Q: The target is Suppressor of IKBKE 1 from Toxocara canis.

Target sequence: LEDLRREVRELSCELQDAKDLLFSERSLRESTLSAEALAVIELSDQITMYCAQISQIRALLNDVSTLKRYQIEKIKHI

Starting binder: SSLAATLLNLALLDELESAILDGVSLLERAGASPAEMKEYGDALRPFMQRVIEIYEAAMRGEDSPEKVEEVRSIIRQVKATAERIAARN

Computed backbone of the complex, before any changes:
């Protein structure tokens, strides 16, 4: 009877160890996937910001070009 | 002429944007990890800050041939950064 009780306790420990291992593996995988998603979102946000900055500079340069053309046209009529 | 200079700077901005986006594509094809992709985006931050400073100064009339060459150097550095990171894969 004592041998059976010992065996049951040993099996219960082994089951708990297996559960702890599976939980640890699942938690690591979920953390890894979450970190990967955040990195992709952060890169996408950075690239969007850089392209927006370029677009703002481009718009300013276009406005300057328009003003210079207008000023040149006025000088021709003096 | 100042119109010719403006058209040159517009072309350089197009080249810079293309280099940035081509770098993303290169890293994707190379199988770059998410951490390597973040490294690329972070490395571009000081380059973009300098480009903004150059063109803000140009709006105040503080342009020069040296600043144009600096933008060309930045474009080359963007390309080299993507290639360096891609080569790890």
């Amino acid at each position: 009877l004592e041998d059976l009780r010992r065996e049951v306790r040993e099996l219960s420990c082994e089951l708990q160890d297996a559960k702890d291992l599976l939980f640890s593996e699942r938690s690591l995988r979920e953390s890894t996937l979450s970190a990967e998603a955040l990195a992709v979102i952060e890169l996408s946000d950075q690239i969007t910001m850089y392209c927006a900055q370029i677009s703002q500079i481009r718009a300013l340069l276009n406005d300057v070009s328009t003003l210079k053309r207008y000023q040149i046209e006025k000088i021709k009529h003096i | 002429s100042s119109l010719a200079a403006t058209l040159l700077n517009l072309a350089l901005l197009d080249e810079l944007e293309s280099a940035i986006l081509d770098g993303v594509s290169l890293l994707e094809r190379a199988g770059a990890s998410p951490a390597e992709m973040k490294e690329y985006g972070d490395a571009l931050r000081p380059f973009m800050q300098r480009v903004i400073e150059i063109y803000e100064a140009a709006m105040r009339g503080e342009d020069s041939p040296e600043k144009v060459e600096e933008v060309r150097s930045i474009i080359r550095q963007v390309k080299a950064t993507a290639e360096r990171i891609a080569a790890r894969n």

All structures and binding outcomes here are computed predictions, not assay results.

In the first round, do p.Leu13Met and p.Glu17Phe make this a weaker binder?

A: Yes, far weaker in the prediction. In the starting binder's first helix, Leu13 packs against target Ile54, Ile57 and Arg58, while Glu17 touches Ile54 and forms a salt bridge with Arg58. Phenylalanine cannot pair charges, but the variant has no reliable pose, so the cause is uncertain. The starting design remains the template.

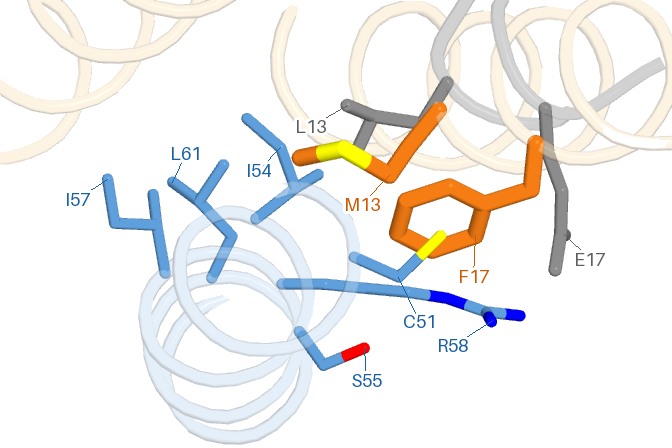
Changes p.Leu13Met and p.Glu17Phe near target Ile54, Ile57 and Arg58, with old side chains gray, new ones orange and target residues blue. In every panel, a dashed line is a polar contact in that particular model; only those that persist from model to model count as bonds in the text.

Q: Do p.Leu10Phe and p.Glu17Ile bring stronger binding than the template's?

A: No, predicted binding weakens sharply, again without a dependable pose. Binder Leu10 lies against target Arg58, Leu61 and Asn62, where a rigid ring may fit poorly. Isoleucine also puts a hydrophobic group in place of Glu17's charge.

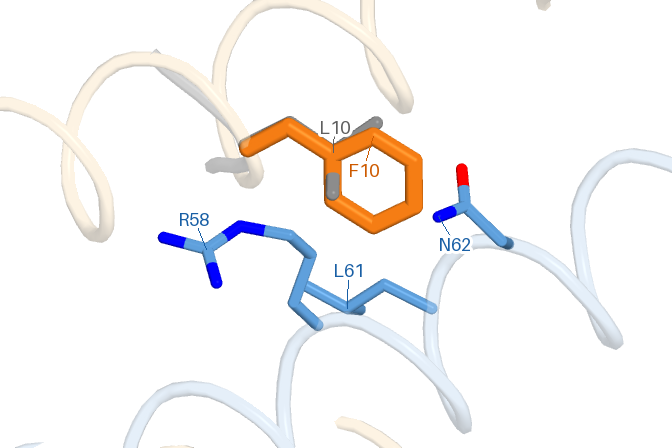
Change p.Leu10Phe, laid onto the template's pose, near target Arg58, Leu61 and Asn62.

Q: Do p.Asp42Phe and p.Arg45Phe leave affinity intact?

A: No, predicted affinity drops. In the binder's second helix, Asp42 hydrogen-bonds to target Gln46, and Arg45 makes a backbone hydrogen bond with target Tyr50. The variant sits differently, with both rings on target Gln56 and Phe45 also on Leu60. The added hydrophobic surface may encourage this alternative placement.

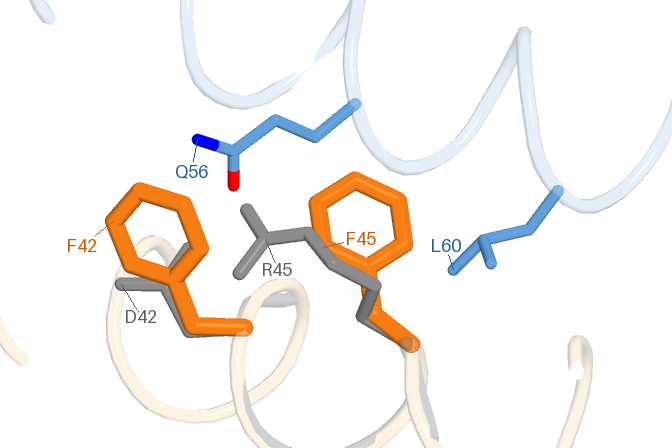
Changes p.Asp42Phe and p.Arg45Phe near target Gln56 and Leu60, with the template laid onto the new pose.

Q: Before I order p.Leu13Ile with p.Met48Val, do they hurt binding?

A: Yes, modelled binding suffers. Binder Leu13 and Met48 share target Ile54, and Met48 also covers Tyr50. The variant shifts along the target, putting Ile13 on Leu67, Lys68 and Gln71, and Val48 on Leu60 and Val64. Two side chains branching near the backbone may fill the original site less well.

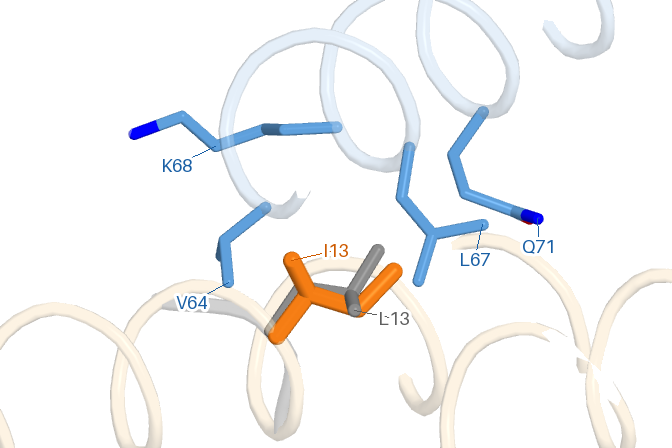
Change p.Leu13Ile near target Leu67, Lys68 and Gln71, with the template laid onto the new pose.

Q: Might p.Leu10Met and p.Tyr55Met weaken the binder?

A: Not weaker; it is predicted to be stronger, and becomes the template. Met10 keeps target Leu61 and Asn62 while leaving Arg58, and Met55 takes over tyrosine's contact with target Ile57. Binder Leu3 gains target Ser65 and Lys68, and binder Thr6 gains Val64, although Glu17 loses its salt bridge. Flexible methionines may let the helices settle better, but neither earns the credit alone.

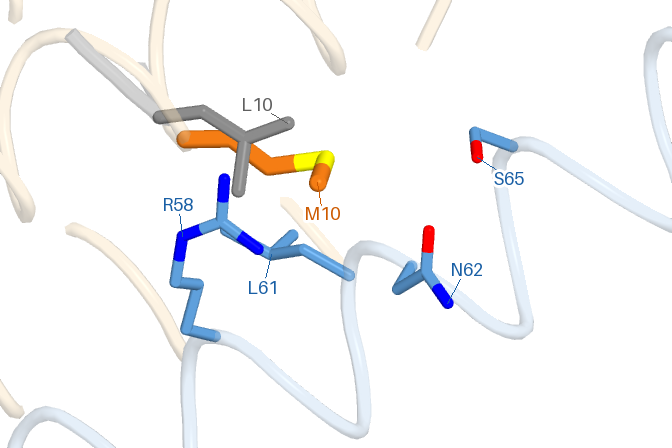
Change p.Leu10Met near target Arg58, Leu61 and Asn62.

Q: Do p.Leu21Ala and p.Arg45Met strengthen binding over this new template?

A: No, computed binding weakens. Binder Leu21 rests on target Cys51, whereas the short alanine makes no lasting contact. Met45 keeps the backbone hydrogen bond with target Tyr50, so lost packing at 21 is the more visible explanation, though unproven.

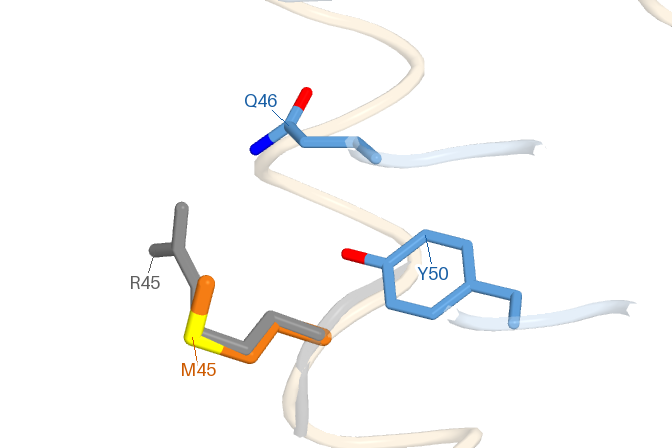
Change p.Arg45Met near target Gln46 and Tyr50.

Q: Does affinity survive p.Leu44Met and p.Arg45Tyr?

A: No, predicted affinity falls steeply. Both binder positions engage target Tyr50 in the template, 44 by packing and 45 by a backbone hydrogen bond. In the variant's different pose, Met44 meets target Leu60 and Tyr45 has no consistent partner. The fit around Tyr50 may help position the binder.

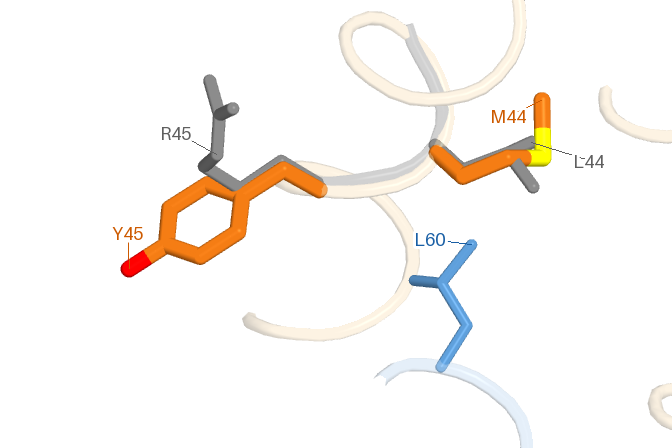
Changes p.Leu44Met and p.Arg45Tyr near target Leu60, with the template laid onto the new pose.

Q: Would ordering p.Leu3Val with p.Met37Tyr cost me binding?

A: Yes, binding is expected to suffer. Binder Leu3 reaches target Ser65, Lys68 and Arg69, but the shorter valine only grazes the first two. Tyr37 keeps methionine's contact with target Leu43. Binder Thr6 loses target Val64, and binder Glu28 nears the like-charged target Glu7. Either effect could add to the loss.

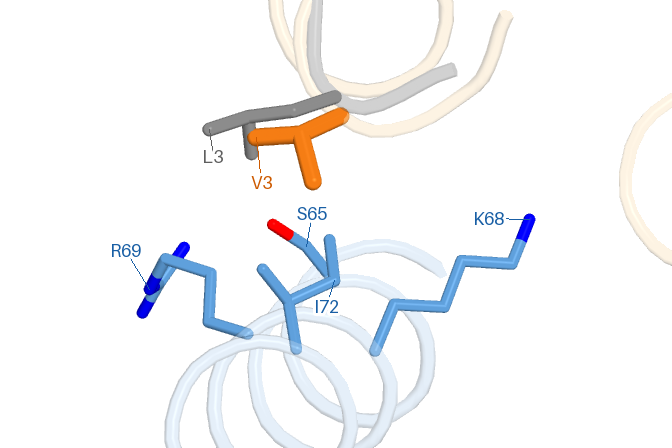
Change p.Leu3Val near target Ser65, Lys68 and Arg69, with the template laid onto the new pose.

Q: I wonder whether p.Arg45Asp and p.Ile52Leu make a weaker binder.

A: Yes, much weaker by prediction, with no trustworthy pose. Aspartate reverses the binder's charge beside target Tyr50 and is a poor helix former. Leucine reshapes the side chain that packs on target Gln53 and Ile57. Either could be responsible.

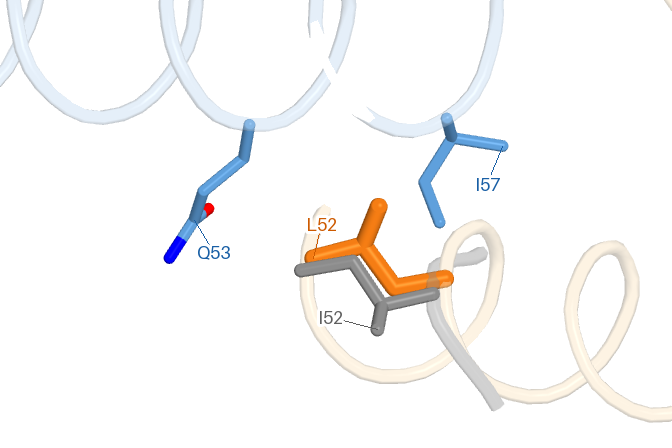
Change p.Ile52Leu near target Gln53 and Ile57.

Q: Does stronger binding result from p.Ser1Ala and p.Met10Glu?

A: No, modelled binding is far weaker, and no convincing pose emerges. Binder Ser1, at the chain's tip, makes a backbone hydrogen bond with target Lys68, which alanine could in principle keep. Glutamate at 10 is the likelier problem, since it would press a charge against the hydrophobic target Leu61.

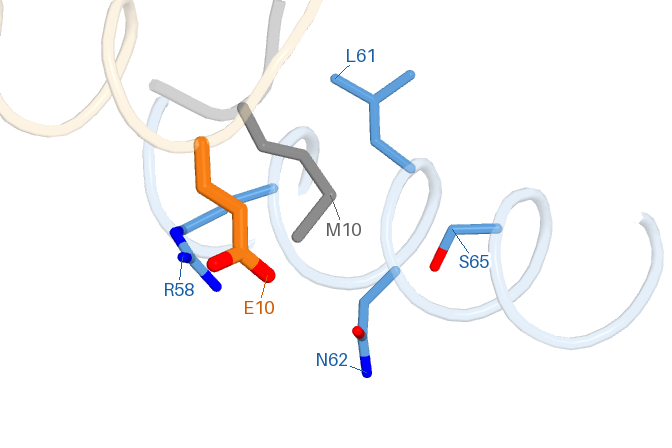
Change p.Met10Glu, laid onto the template's pose, near target Leu61 and Asn62.

Q: Is affinity preserved with p.Ser2Pro and p.Leu7Ser?

A: No, computed affinity drops greatly. Binder Ser2 only brushes target Lys68, and binder Leu7 skims Ser65 and Arg69. Neither replacement holds a contact, and binder Thr6 loses target Val64. Such small losses hardly explain the drop; perhaps the start of the first helix is disturbed.

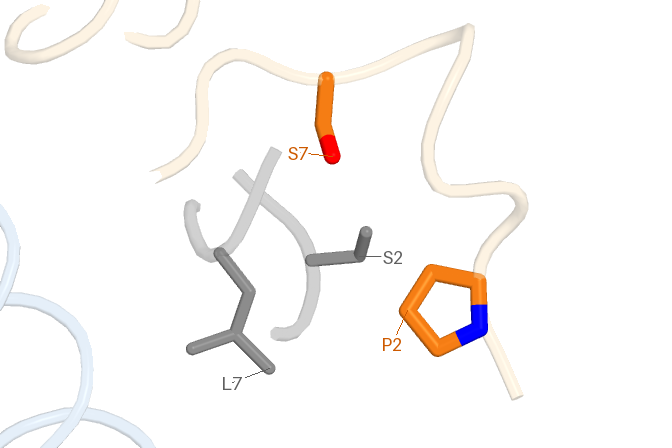
Changes p.Ser2Pro and p.Leu7Ser, with the template laid onto the new pose and no target residue close enough to draw.

Q: Before p.Met37Lys and p.Met59Leu go on the order sheet, do they hurt?

A: No, they are predicted to help, and both enter the template. Binder Lys37 still packs on target Leu43, as its long hydrocarbon stem allows. Binder Leu59 still meets target Leu60 and Leu61. Leucine may fit them more snugly, but the unchanged partners do not explain the gain.

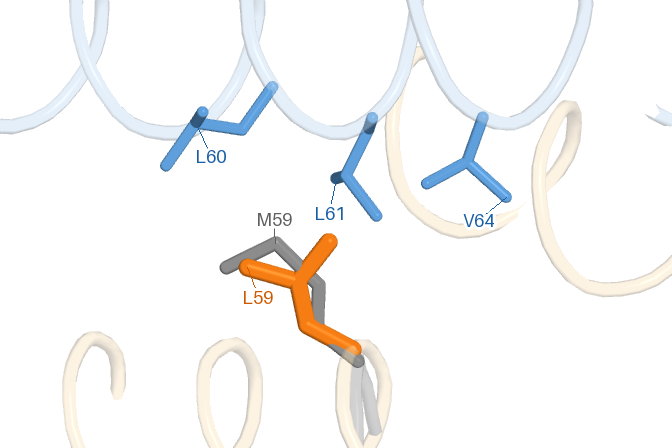
Change p.Met59Leu near target Leu60, Leu61 and Val64.

Q: Do p.Glu17Gln and p.Asp42Glu weaken the binder?

A: Not weaker, just about equivalent in the prediction, so the template stays. Gln17 keeps target Ile54 and adds Cys51, suggesting that this position needs no charge. The binder's new Glu42 retains the hydrogen bond to target Gln46 and escapes the like-charge approach to the target's own Glu42, without evident benefit.

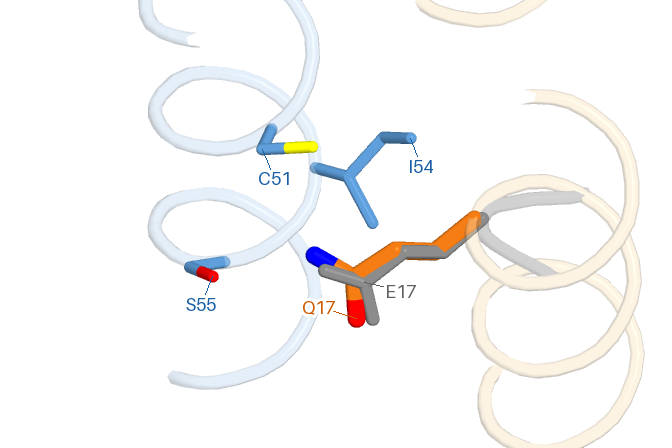
Change p.Glu17Gln near target Cys51, Ile54 and Ser55.

Q: Do p.Met10Leu and p.Met55Phe improve on the template?

A: No, predicted binding weakens. Both keep their target partners: Arg58, Leu61 and Asn62 for position 10, and Ile57 for 55. Binder Glu17 regains its salt bridge, but binder Asp14, Ile20 and Ile52 lose packing on target Arg58, Ile47 and Ile57, respectively. This roughly reverses the fifth round, supporting the methionine pair.

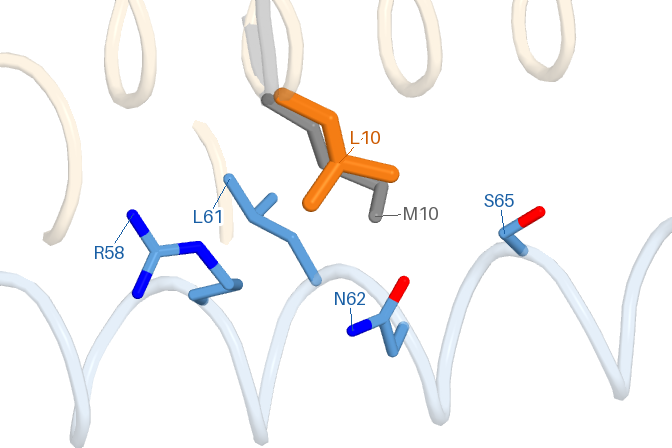
Change p.Met10Leu near target Arg58, Leu61 and Asn62.

Q: Do p.Leu13Val and p.Arg45Tyr leave affinity intact?

A: Yes, modelled affinity is essentially intact, and the template stands. Val13 only grazes leucine's target partners, Ile54, Ile57 and Arg58, while Tyr45 keeps the backbone bond with target Tyr50. Some neighbouring packing goes, perhaps offset by binder Asn9 meeting target Leu61 and Glu17's salt bridge returning. Tolerance of Tyr45 here casts suspicion on p.Leu44Met in the seventh round, although the templates differ.

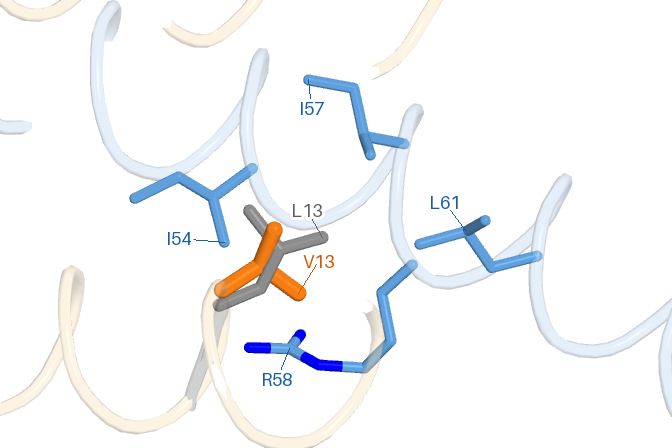
Change p.Leu13Val near target Ile54, Ile57 and Arg58.

Q: If I order p.Asp42Ser with p.Leu59Ile, does binding suffer?

A: No, the pair is predicted to be neutral and is not carried forward. Ser42 gives up the hydrogen bond to target Gln46 but removes a like-charge pairing. Ile59 adds target Ile57 to Leu60 and Leu61. Binder Ser2 engages target Lys68, while binder Met10, Ile20 and Ile52 each lose a contact, so the effects may cancel.

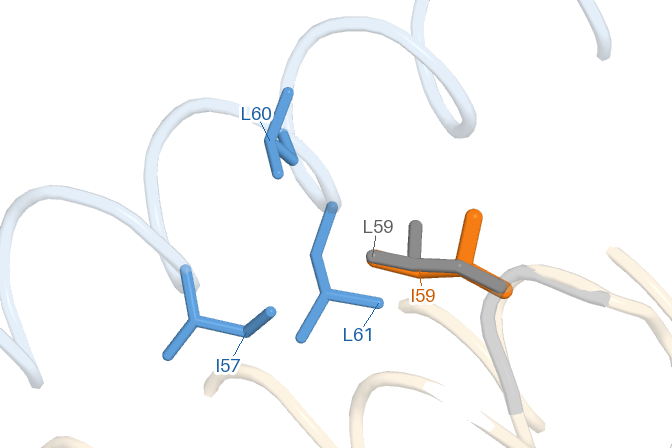
Change p.Leu59Ile near target Ile57, Leu60 and Leu61, with the template laid onto the new pose.

Q: Might p.Asn9Glu and p.Ser25Pro make a weaker binder?

A: Stronger, in fact, by prediction, and this becomes the template. Position 9 only skims target Leu61 before and after, and 25 has no stable contact, so the effect is probably indirect. Binder Ser2 and Thr6 gain hydrogen bonds with target Lys68. Target Glu42 loses both its salt bridge with binder Lys38 and its unfavorable closeness to binder Asp42.

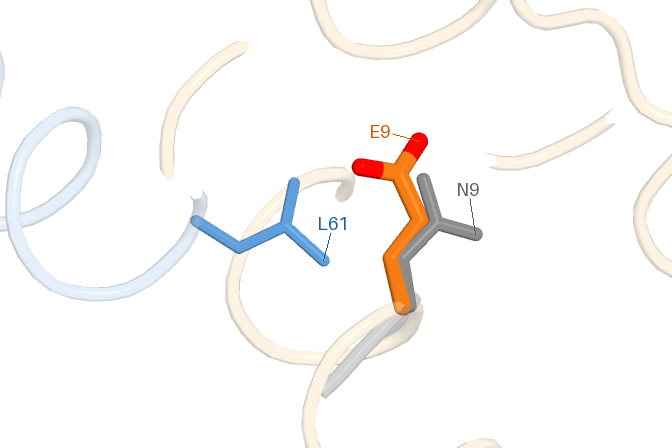
Change p.Asn9Glu near target Leu61.

Q: Do p.Met10Tyr and p.Met48Trp bring stronger binding?

A: No, predicted binding weakens drastically, leaving no credible pose. Binder Met10 lies on target Leu61 and Asn62, and binder Met48 on Tyr50 and Ile54. Bulky rings may crowd these sites.

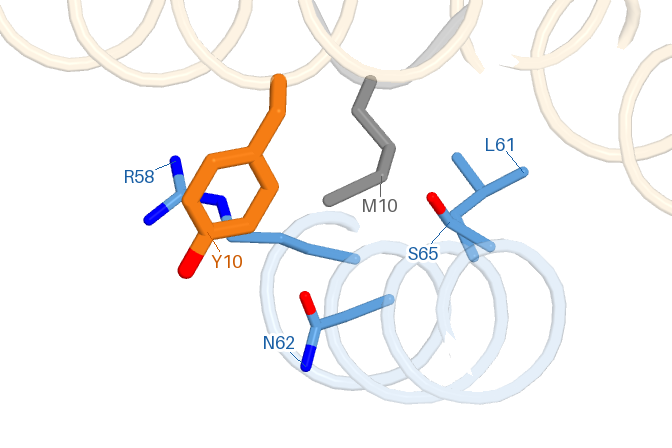
Change p.Met10Tyr near target Arg58, Leu61 and Asn62.

Q: Which design is best overall?

A: The seventeenth round's, carrying p.Asn9Glu, p.Leu10Met, p.Ser25Pro, p.Met37Lys, p.Tyr55Met and p.Met59Leu. It is predicted to bind far better than the start, with a confidently modelled interface.

Final binder: SSLAATLLEMALLDELESAILDGVPLLERAGASPAEKKEYGDALRPFMQRVIEIMEAALRGEDSPEKVEEVRSIIRQVKATAERIAARN

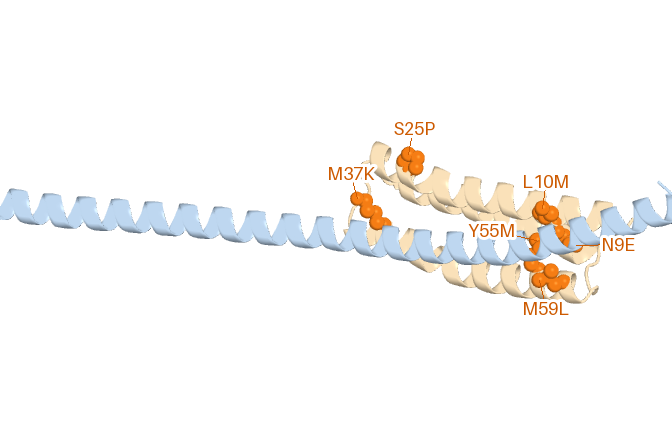
The final complex, with the target pale blue, the binder pale orange and side chains differing from the start as orange spheres.

Q: What does this target want from a binder?

A: The predictions favor two helices laying mostly non-aromatic hydrophobic side chains along the target's helical face. Because changes come in pairs, individual preferences remain inferences.

On the binder's first helix, they favor Leu3 by target Lys68, flexible Met10 on Leu61, Leu13 and Leu16 on Ile54, Ile20 on Ile47, and Leu21 on Cys51. Valine is tolerated at 13. Binder Ser2 and Thr6 hydrogen-bond to target Lys68, Asp14 pairs with target Arg58, and position 17 suits glutamate or glutamine.

On the second helix, they favor Lys37 on target Leu43, Leu44 and Met48 on Tyr50, Ile52 and Met55 on Ile57, and leucine or isoleucine at 59 on Leu60 and Leu61. Position 42 accepts several polar residues, and 45 accepts arginine or tyrosine.

They disfavor variants with rings or a negative charge at binder position 10, hydrophobic residues at 17, shorter side chains at 3, 7 or 21, valine or tryptophan at 48, or aspartate at 45.